Interviewer: The target is the transcriptional regulator MraZ from the FCB group: MANFMGSYTYSVDHKGRVSIPTKFRKYIDEDADDALIITRGLDGCLFAYTIDEWQRIDERLRALPVTQRNTRVFVRMLTATAISVTLDKQGRIAIPRGLLELAGIESDVLFVGTLDHFELWNPSEYDQLMNESGQSYESIAETILM

The starting design is an 84-residue minibinder: NKLAERLTSIYEKLKLEVKNPKLLDQLSEAYDELEDQGLKDLADELSKVIEGFLIIHEDQNPSKATIDATFKKFKSTIEKVAAQ

Co-folded model of the target and the binder:
Amino acid sequence: MANFMGSYTYSVDHKGRVSIPTKFRKYIDEDADDALIITRGLDGCLFAYTIDEWQRIDERLRALPVTQRNTRVFVRMLTATAISVTLDKQGRIAIPRGLLELAGIESDVLFVGTLDHFELWNPSEYDQLMNESGQSYESIAETILM
Amino acid sequence: NKLAERLTSIYEKLKLEVKNPKLLDQLSEAYDELEDQGLKDLADELSKVIEGFLIIHEDQNPSKATIDATFKKFKSTIEKVAAQ
């Protein structure tokens, strides 16, 4: 079971590759060719799933009622952008330009652990989003946990 | 040789600023060159050096012992590259 935590910033190299944080690599299954599924995320980021977690997402999506329009639209939006990438021997992945552009990622990638998966952000856009809420951590926590 | 000189320059710059992502990118480029030249054992050694610096980068308070060990391994790798 993956448990991604923490945040780390790495540069995209001249060949479009970026290092996966070493703390995240232990959850990526060697028997699945060190593969991740990268998809469109929420709020302007990308999501990265292990193969095991993607299977759980797949099961949930298949259980949704296809007669609901929002279900069909969401599944199309999610799966049309989903791609498999593999870690090279140096622990780098090549993120396709289309996904980088979709997330507004330029020279730097902020990796954010979100427990069962992780996110890839333009660092400036992440900071801007987190500051736009205007709410403190404590205020948000009281709302969610209560 | 050119690669050993480049690695030595990176070594000296990392001594001044151990948490520098651009220097990690340059090490990764040197790794790619060793792989392209078929120098698999040296590429594997450099890969472990790079991993050491990634771990240091990700640690809020890396120990002096960890930093020193990583630089020692890096220097050893540079010497082997220079002998090619």

Where do they meet?

Designer: The binder's second helix pairs Asp32 with target Arg17 and Arg92, and rests Tyr31 against target Gln90. Its third helix brings Leu54 and Glu58 to the target's Tyr10, on a strand, and Thr22, on a helix. All structures and outcomes here are computed, with nothing measured in a laboratory.

Interviewer: What does binder Glu58 to Asp do?

Designer: It is predicted to be strongly deleterious. Glutamate hydrogen-bonds to target Tyr10 and Thr22 and to the backbone of Thr22 and Lys23. Aspartate keeps the charge, but its shorter side chain neither reaches the Lys23 backbone nor lies against Tyr10, so reach probably matters.

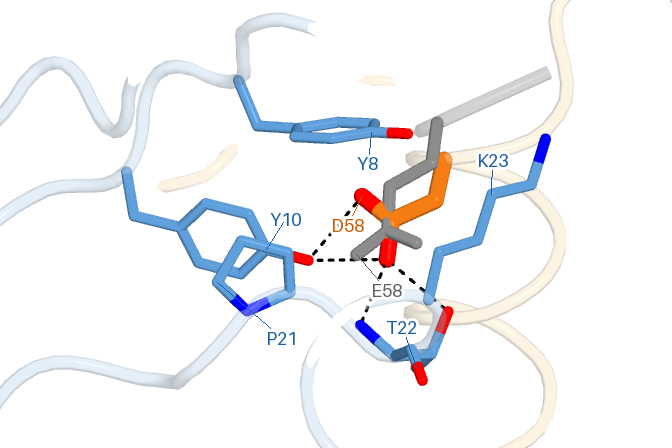
Glu58 to Asp, with the old side chain gray, the new one orange and target residues, including Tyr10, Thr22 and Lys23, blue. Here and below, any dashes link polar atoms that lie close in one sampled model; only those that persist from model to model count as bonds in the text.

Interviewer: And Glu58 to Trp?

Designer: It underperforms badly in silico, and no reliable binding arrangement emerges. A bulky indole presumably cannot replace the carboxylate's hydrogen bonds.

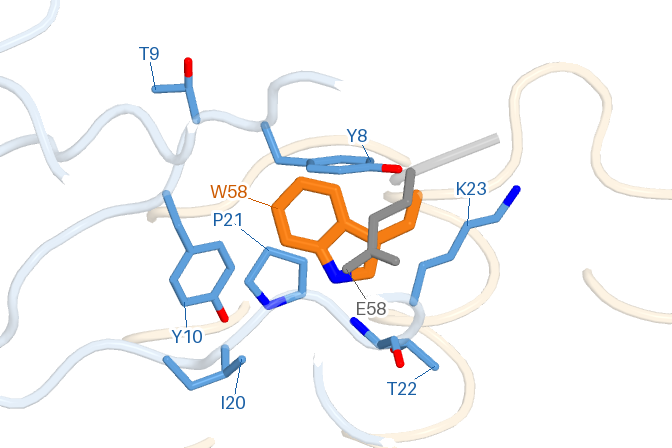
Glu58 to Trp near target Tyr10, Thr22 and Lys23.

Interviewer: What about Leu54 to Ile, His57 to Asp and Thr70 to Val?

Designer: Together they are predicted to be very damaging. Position 54 still touches target Tyr10 and Thr22, while position 70, on the fourth helix, has no lasting target contact. Asp57 only grazes the Tyr10 that histidine leaned on, but no substitution can be singled out.

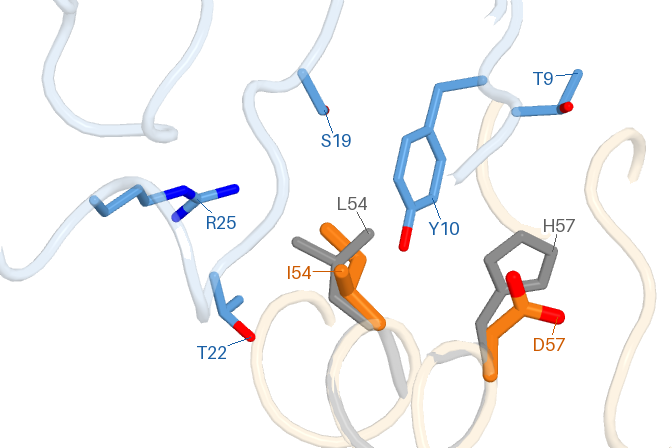
Leu54 to Ile and His57 to Asp near target Tyr10 and Thr22.

Interviewer: How does Tyr31 to Trp fare?

Designer: It is predicted to be beneficial and enters the parent sequence. The larger ring covers target Lys89 as well as Gln90, which may explain the gain. Binder Pro21 and Ser28 also gain contacts, although Ile55 leaves target Thr22.

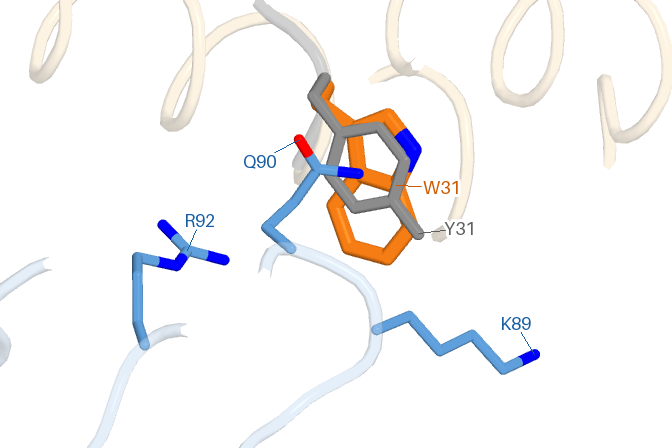
Tyr31 to Trp near target Lys89 and Gln90.

Interviewer: And Glu58 to Ile?

Designer: That is predicted to destabilize the complex greatly. The binder sits differently, with Ile58 against target Ile57, Arg60, Leu61 and Leu64. A hydrocarbon side chain cannot make the hydrogen bonds that seem to anchor the original placement.

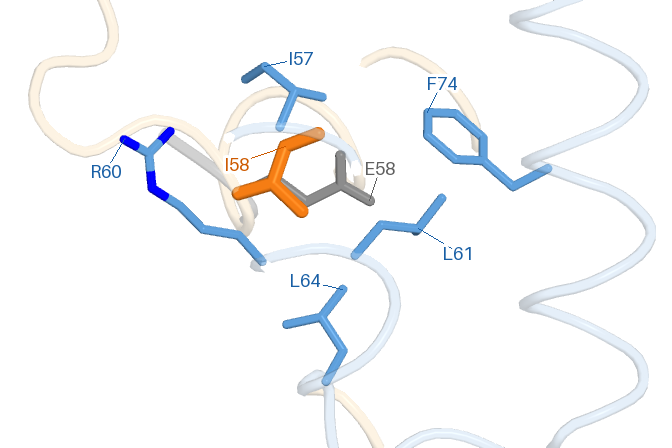
Glu58 to Ile near target Ile57, Leu61 and Leu64, with the old binder laid onto the new pose.

Interviewer: What about Glu58 to Asp with Trp31 present?

Designer: Again it underperforms by a wide margin in silico. The contact with the target's Lys23 backbone disappears, and binder Leu54 comes away from target Thr22.

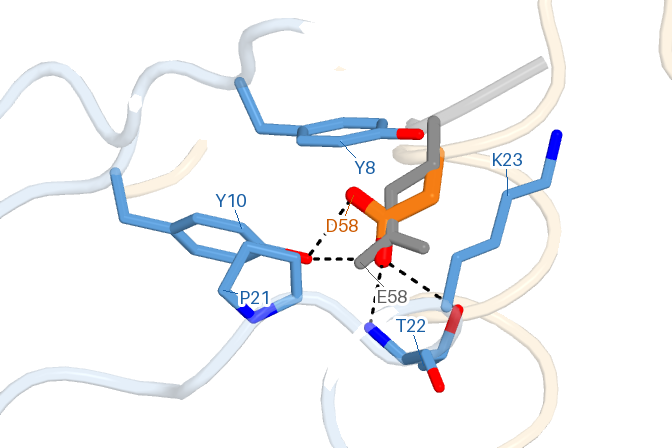
Glu58 to Asp near target Tyr10, Thr22 and Lys23.

Interviewer: And Leu24 to Asn, on the second helix?

Designer: It is predicted to be deleterious. Leucine only brushes target Tyr10, and asparagine makes no lasting contact. Binder Pro21 and Asp25 lose hydrogen bonds to target Ser11, suggesting that leucine helps position this helix.

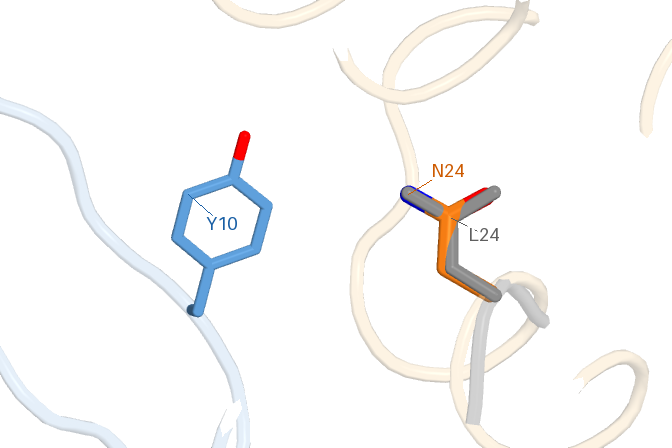
Leu24 to Asn near target Tyr10.

Interviewer: What comes of Glu29 to Leu, Trp31 to Tyr and Leu54 to Met?

Designer: The combination outperforms in silico and becomes the parent sequence. Leu29 trades a hydrogen bond to target His14 for packing and removes a negative charge beside target Asp13. The longer, flexible Met54 keeps target Tyr10 and Thr22 and adds Ser19 and Arg25. Tyr31 gives up target Lys89. Reduced repulsion and broader packing could both help, but this step cannot separate them.

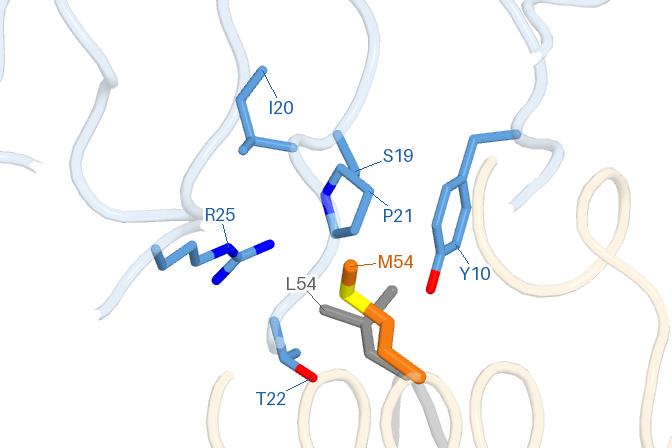
Leu54 to Met near target Tyr10, Ser19, Thr22 and Arg25.

Interviewer: And Glu58 to Arg?

Designer: It is predicted to be severely damaging, leaving the binder without a dependable placement. Arginine reverses the charge and offers hydrogen-bond donors where the target backbone probably needs an acceptor.

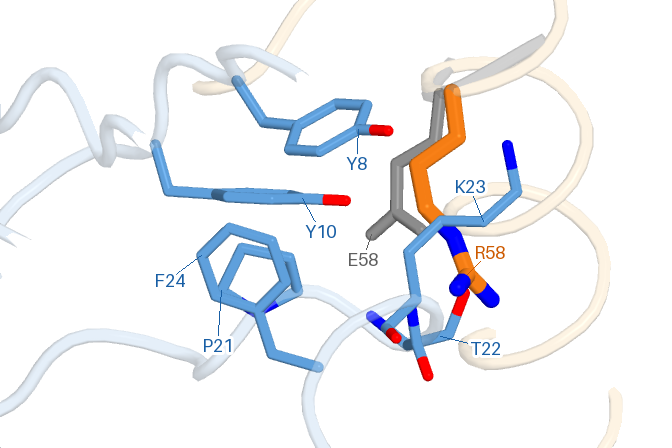
Glu58 to Arg, laid onto the earlier design's pose, near target Tyr10, Thr22 and Lys23.

Interviewer: How about His57 to Phe?

Designer: It is predicted to be neutral, so the parent sequence stands. Phenylalanine loses histidine's hydrogen bond to the target's Thr9 backbone and hardly reaches Tyr10. The contacts do not explain why this costs so little.

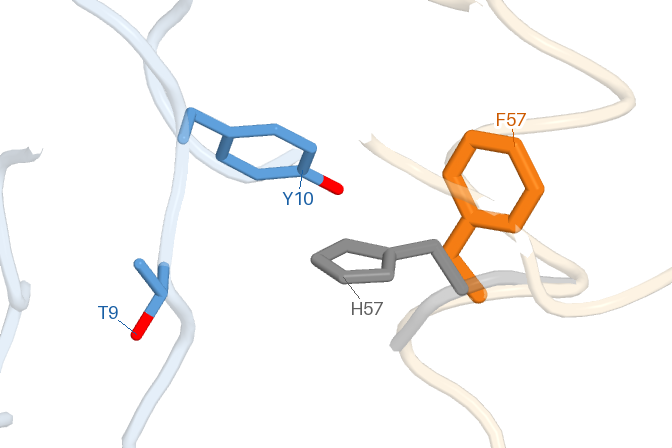
His57 to Phe near target Thr9 and Tyr10.

Interviewer: And Glu35 to Arg, Ser47 to Asp and Met54 to Asp?

Designer: This step is predicted to destabilize the complex sharply. Arg35 turns a salt bridge with target Lys89 into a meeting of like charges, while Asp47 keeps the hydrogen bond to target Gln90. Asp54 bonds to target Tyr10 and pairs with Arg25, but binder Glu58 loses packing against target Tyr10 and Lys23. The new bonds apparently cannot offset the combined costs.

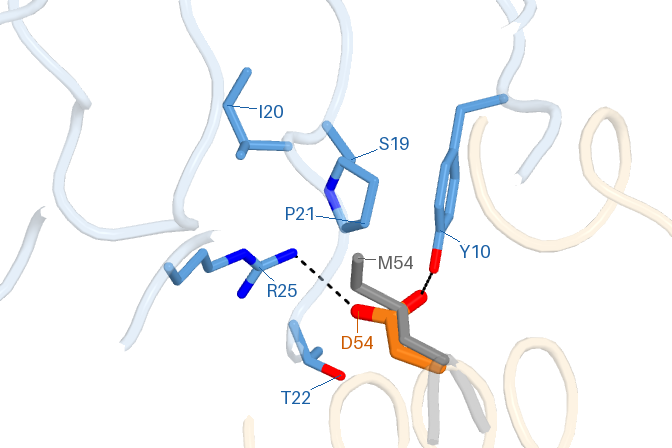
Met54 to Asp near target Tyr10, Thr22 and Arg25.

Interviewer: What does Asp25 to Thr do?

Designer: It is predicted to be advantageous and is carried forward. On the second helix, aspartate touches target Ser11 but holds a negative charge near Asp13. Uncharged threonine settles against Asp13 and hydrogen-bonds to the Ser11 backbone, plausibly replacing repulsion with a good fit.

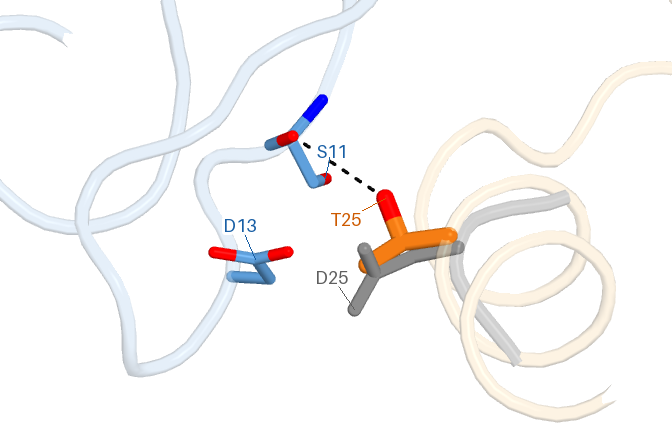
Asp25 to Thr near target Ser11 and Asp13.

Interviewer: And Asn1 to Ser?

Designer: The prediction is neutral, and it is not kept. At the binder's tip, neither residue holds a contact with the target.

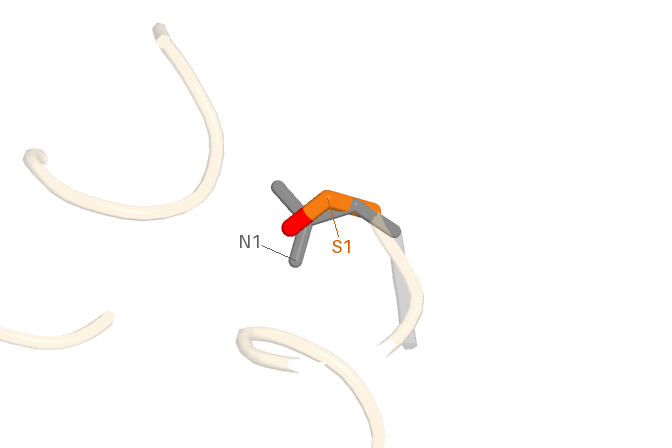
Asn1 to Ser, with no target residue close enough to draw.

Interviewer: What about Ser28 to Glu?

Designer: It is predicted to be tolerated without benefit, so serine stays. Glutamate preserves the contact with target Arg92 and adds packing and a hydrogen bond with Gln90. The cost of immobilizing a longer side chain may cancel the gain.

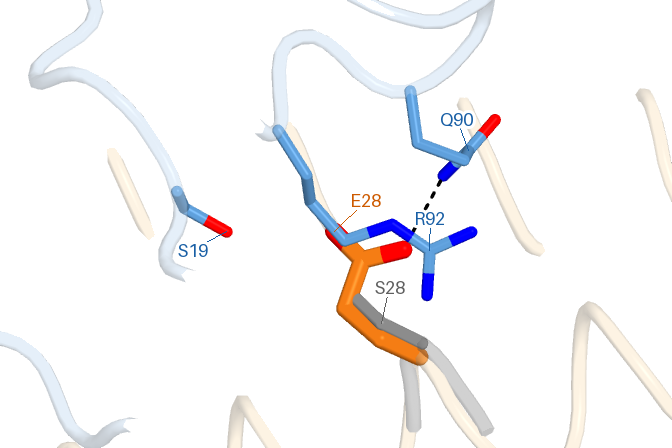
Ser28 to Glu near target Gln90 and Arg92.

Interviewer: And Ile50 to Lys, on the third helix?

Designer: In silico it ties with the parent sequence, which is retained. Isoleucine merely skims target Gln90, whereas lysine hydrogen-bonds to its backbone and to target Ser19. Those bonds may simply replace bonds to water.

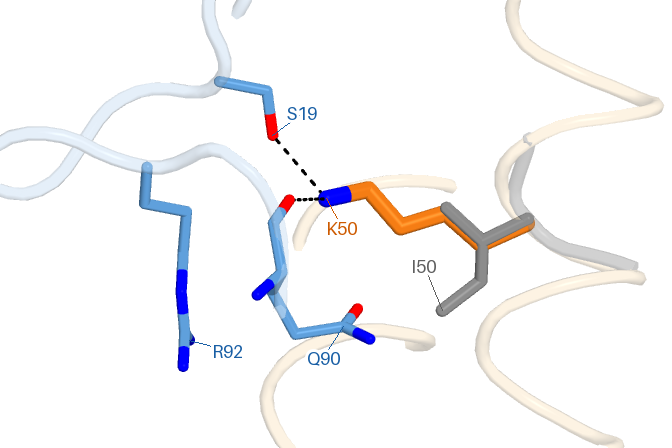
Ile50 to Lys near target Ser19 and Gln90.

Interviewer: How do binder Pro21 to Lys, Leu29 to Phe and Glu58 to Gln fare?

Designer: They are predicted to be highly deleterious, and no trustworthy complex forms. Previously the proline lay against target Thr9 and Tyr10, and the leucine against His14. Losing the Glu58 carboxylate is a plausible cause, given earlier steps, but is not isolated here.

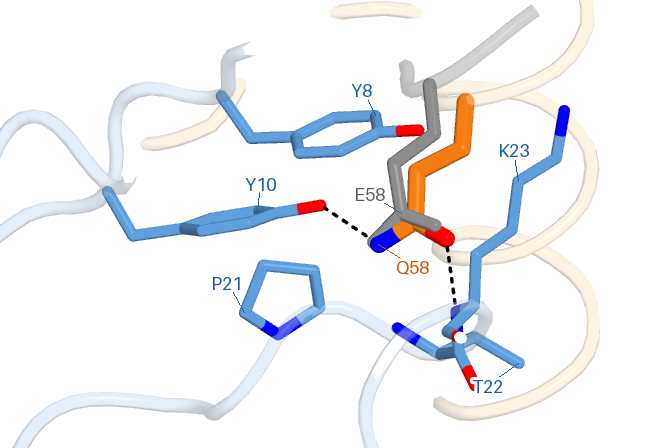
Glu58 to Gln near target Tyr10, Thr22 and Lys23.

Interviewer: And Thr25 to His?

Designer: It underperforms in silico. Histidine touches target Ser11 and Asp13 but lacks threonine's bond to the backbone. Binder Pro21 and Leu29 lose target Thr9 and His14 respectively, perhaps because the ring needs more room.

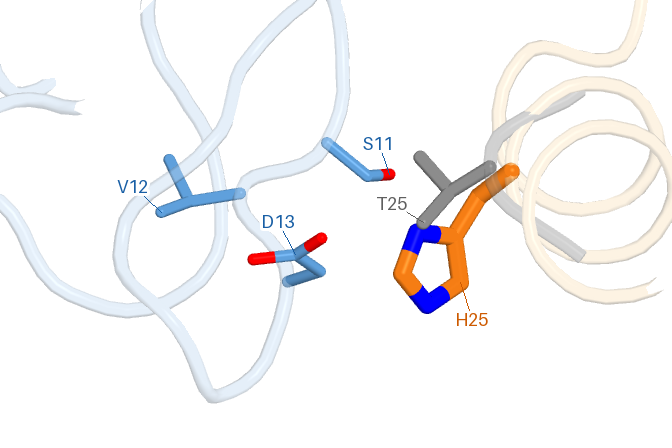
Thr25 to His near target Ser11 and Asp13.

Interviewer: What about Asp32 to His, Glu51 to Pro and His57 to Asn?

Designer: They are predicted to be very damaging, and the binder's placement becomes uncertain. His32 removes the charge that paired with target Arg17 and Arg92, Pro51 may distort the third helix, and Asn57 replaces the ring beside target Tyr10. Any of these could contribute.

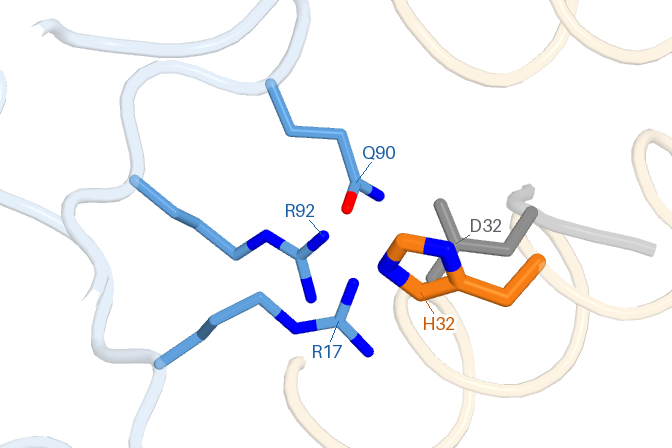
Asp32 to His near target Arg17 and Arg92.

Interviewer: Which variant ranks highest overall?

Designer: The one carrying Asp25 to Thr, Glu29 to Leu and Leu54 to Met. It far outperforms the start in silico, with a confidently predicted interface: NKLAERLTSIYEKLKLEVKNPKLLTQLSLAYDELEDQGLKDLADELSKVIEGFMIIHEDQNPSKATIDATFKKFKSTIEKVAAQ

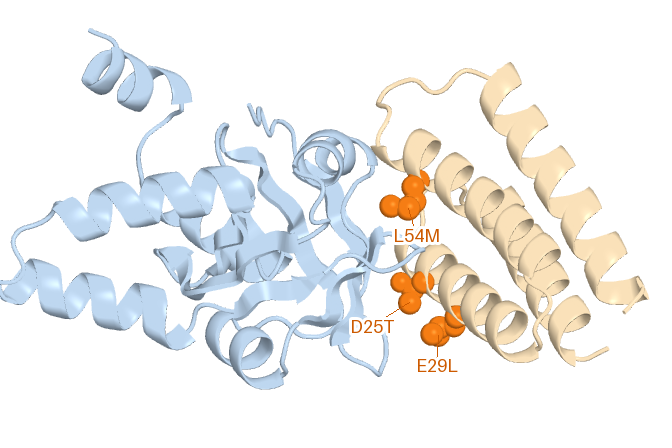
The final complex, with the target pale blue, the binder pale orange and side chains that differ from the start as orange spheres.

Interviewer: What does this target want from a binder?

Designer: Above all, the predictions favor glutamate at binder position 58, long enough to hydrogen-bond to the target's Thr22 and Lys23 backbone. Even aspartate falls far short. Near target Asp13 they favor uncharged residues: a small, hydrogen-bonding threonine at 25 and leucine at 29. That leucine is supported only in combination, as is the flexible, nonpolar Met54 between target Tyr10 and Arg25.

The favored design also keeps Asp32 facing the target's arginines, an aromatic residue at 31 against target Gln90, and a nonpolar Leu24. Binder positions 28, 50 and 57 allow some variation, though extra hydrogen bonds need not improve predicted binding. The predictions argue against replacing Glu58 and, more tentatively, against like charges beside target Asp13 or Lys89, bulk at 25 and proline within the third helix.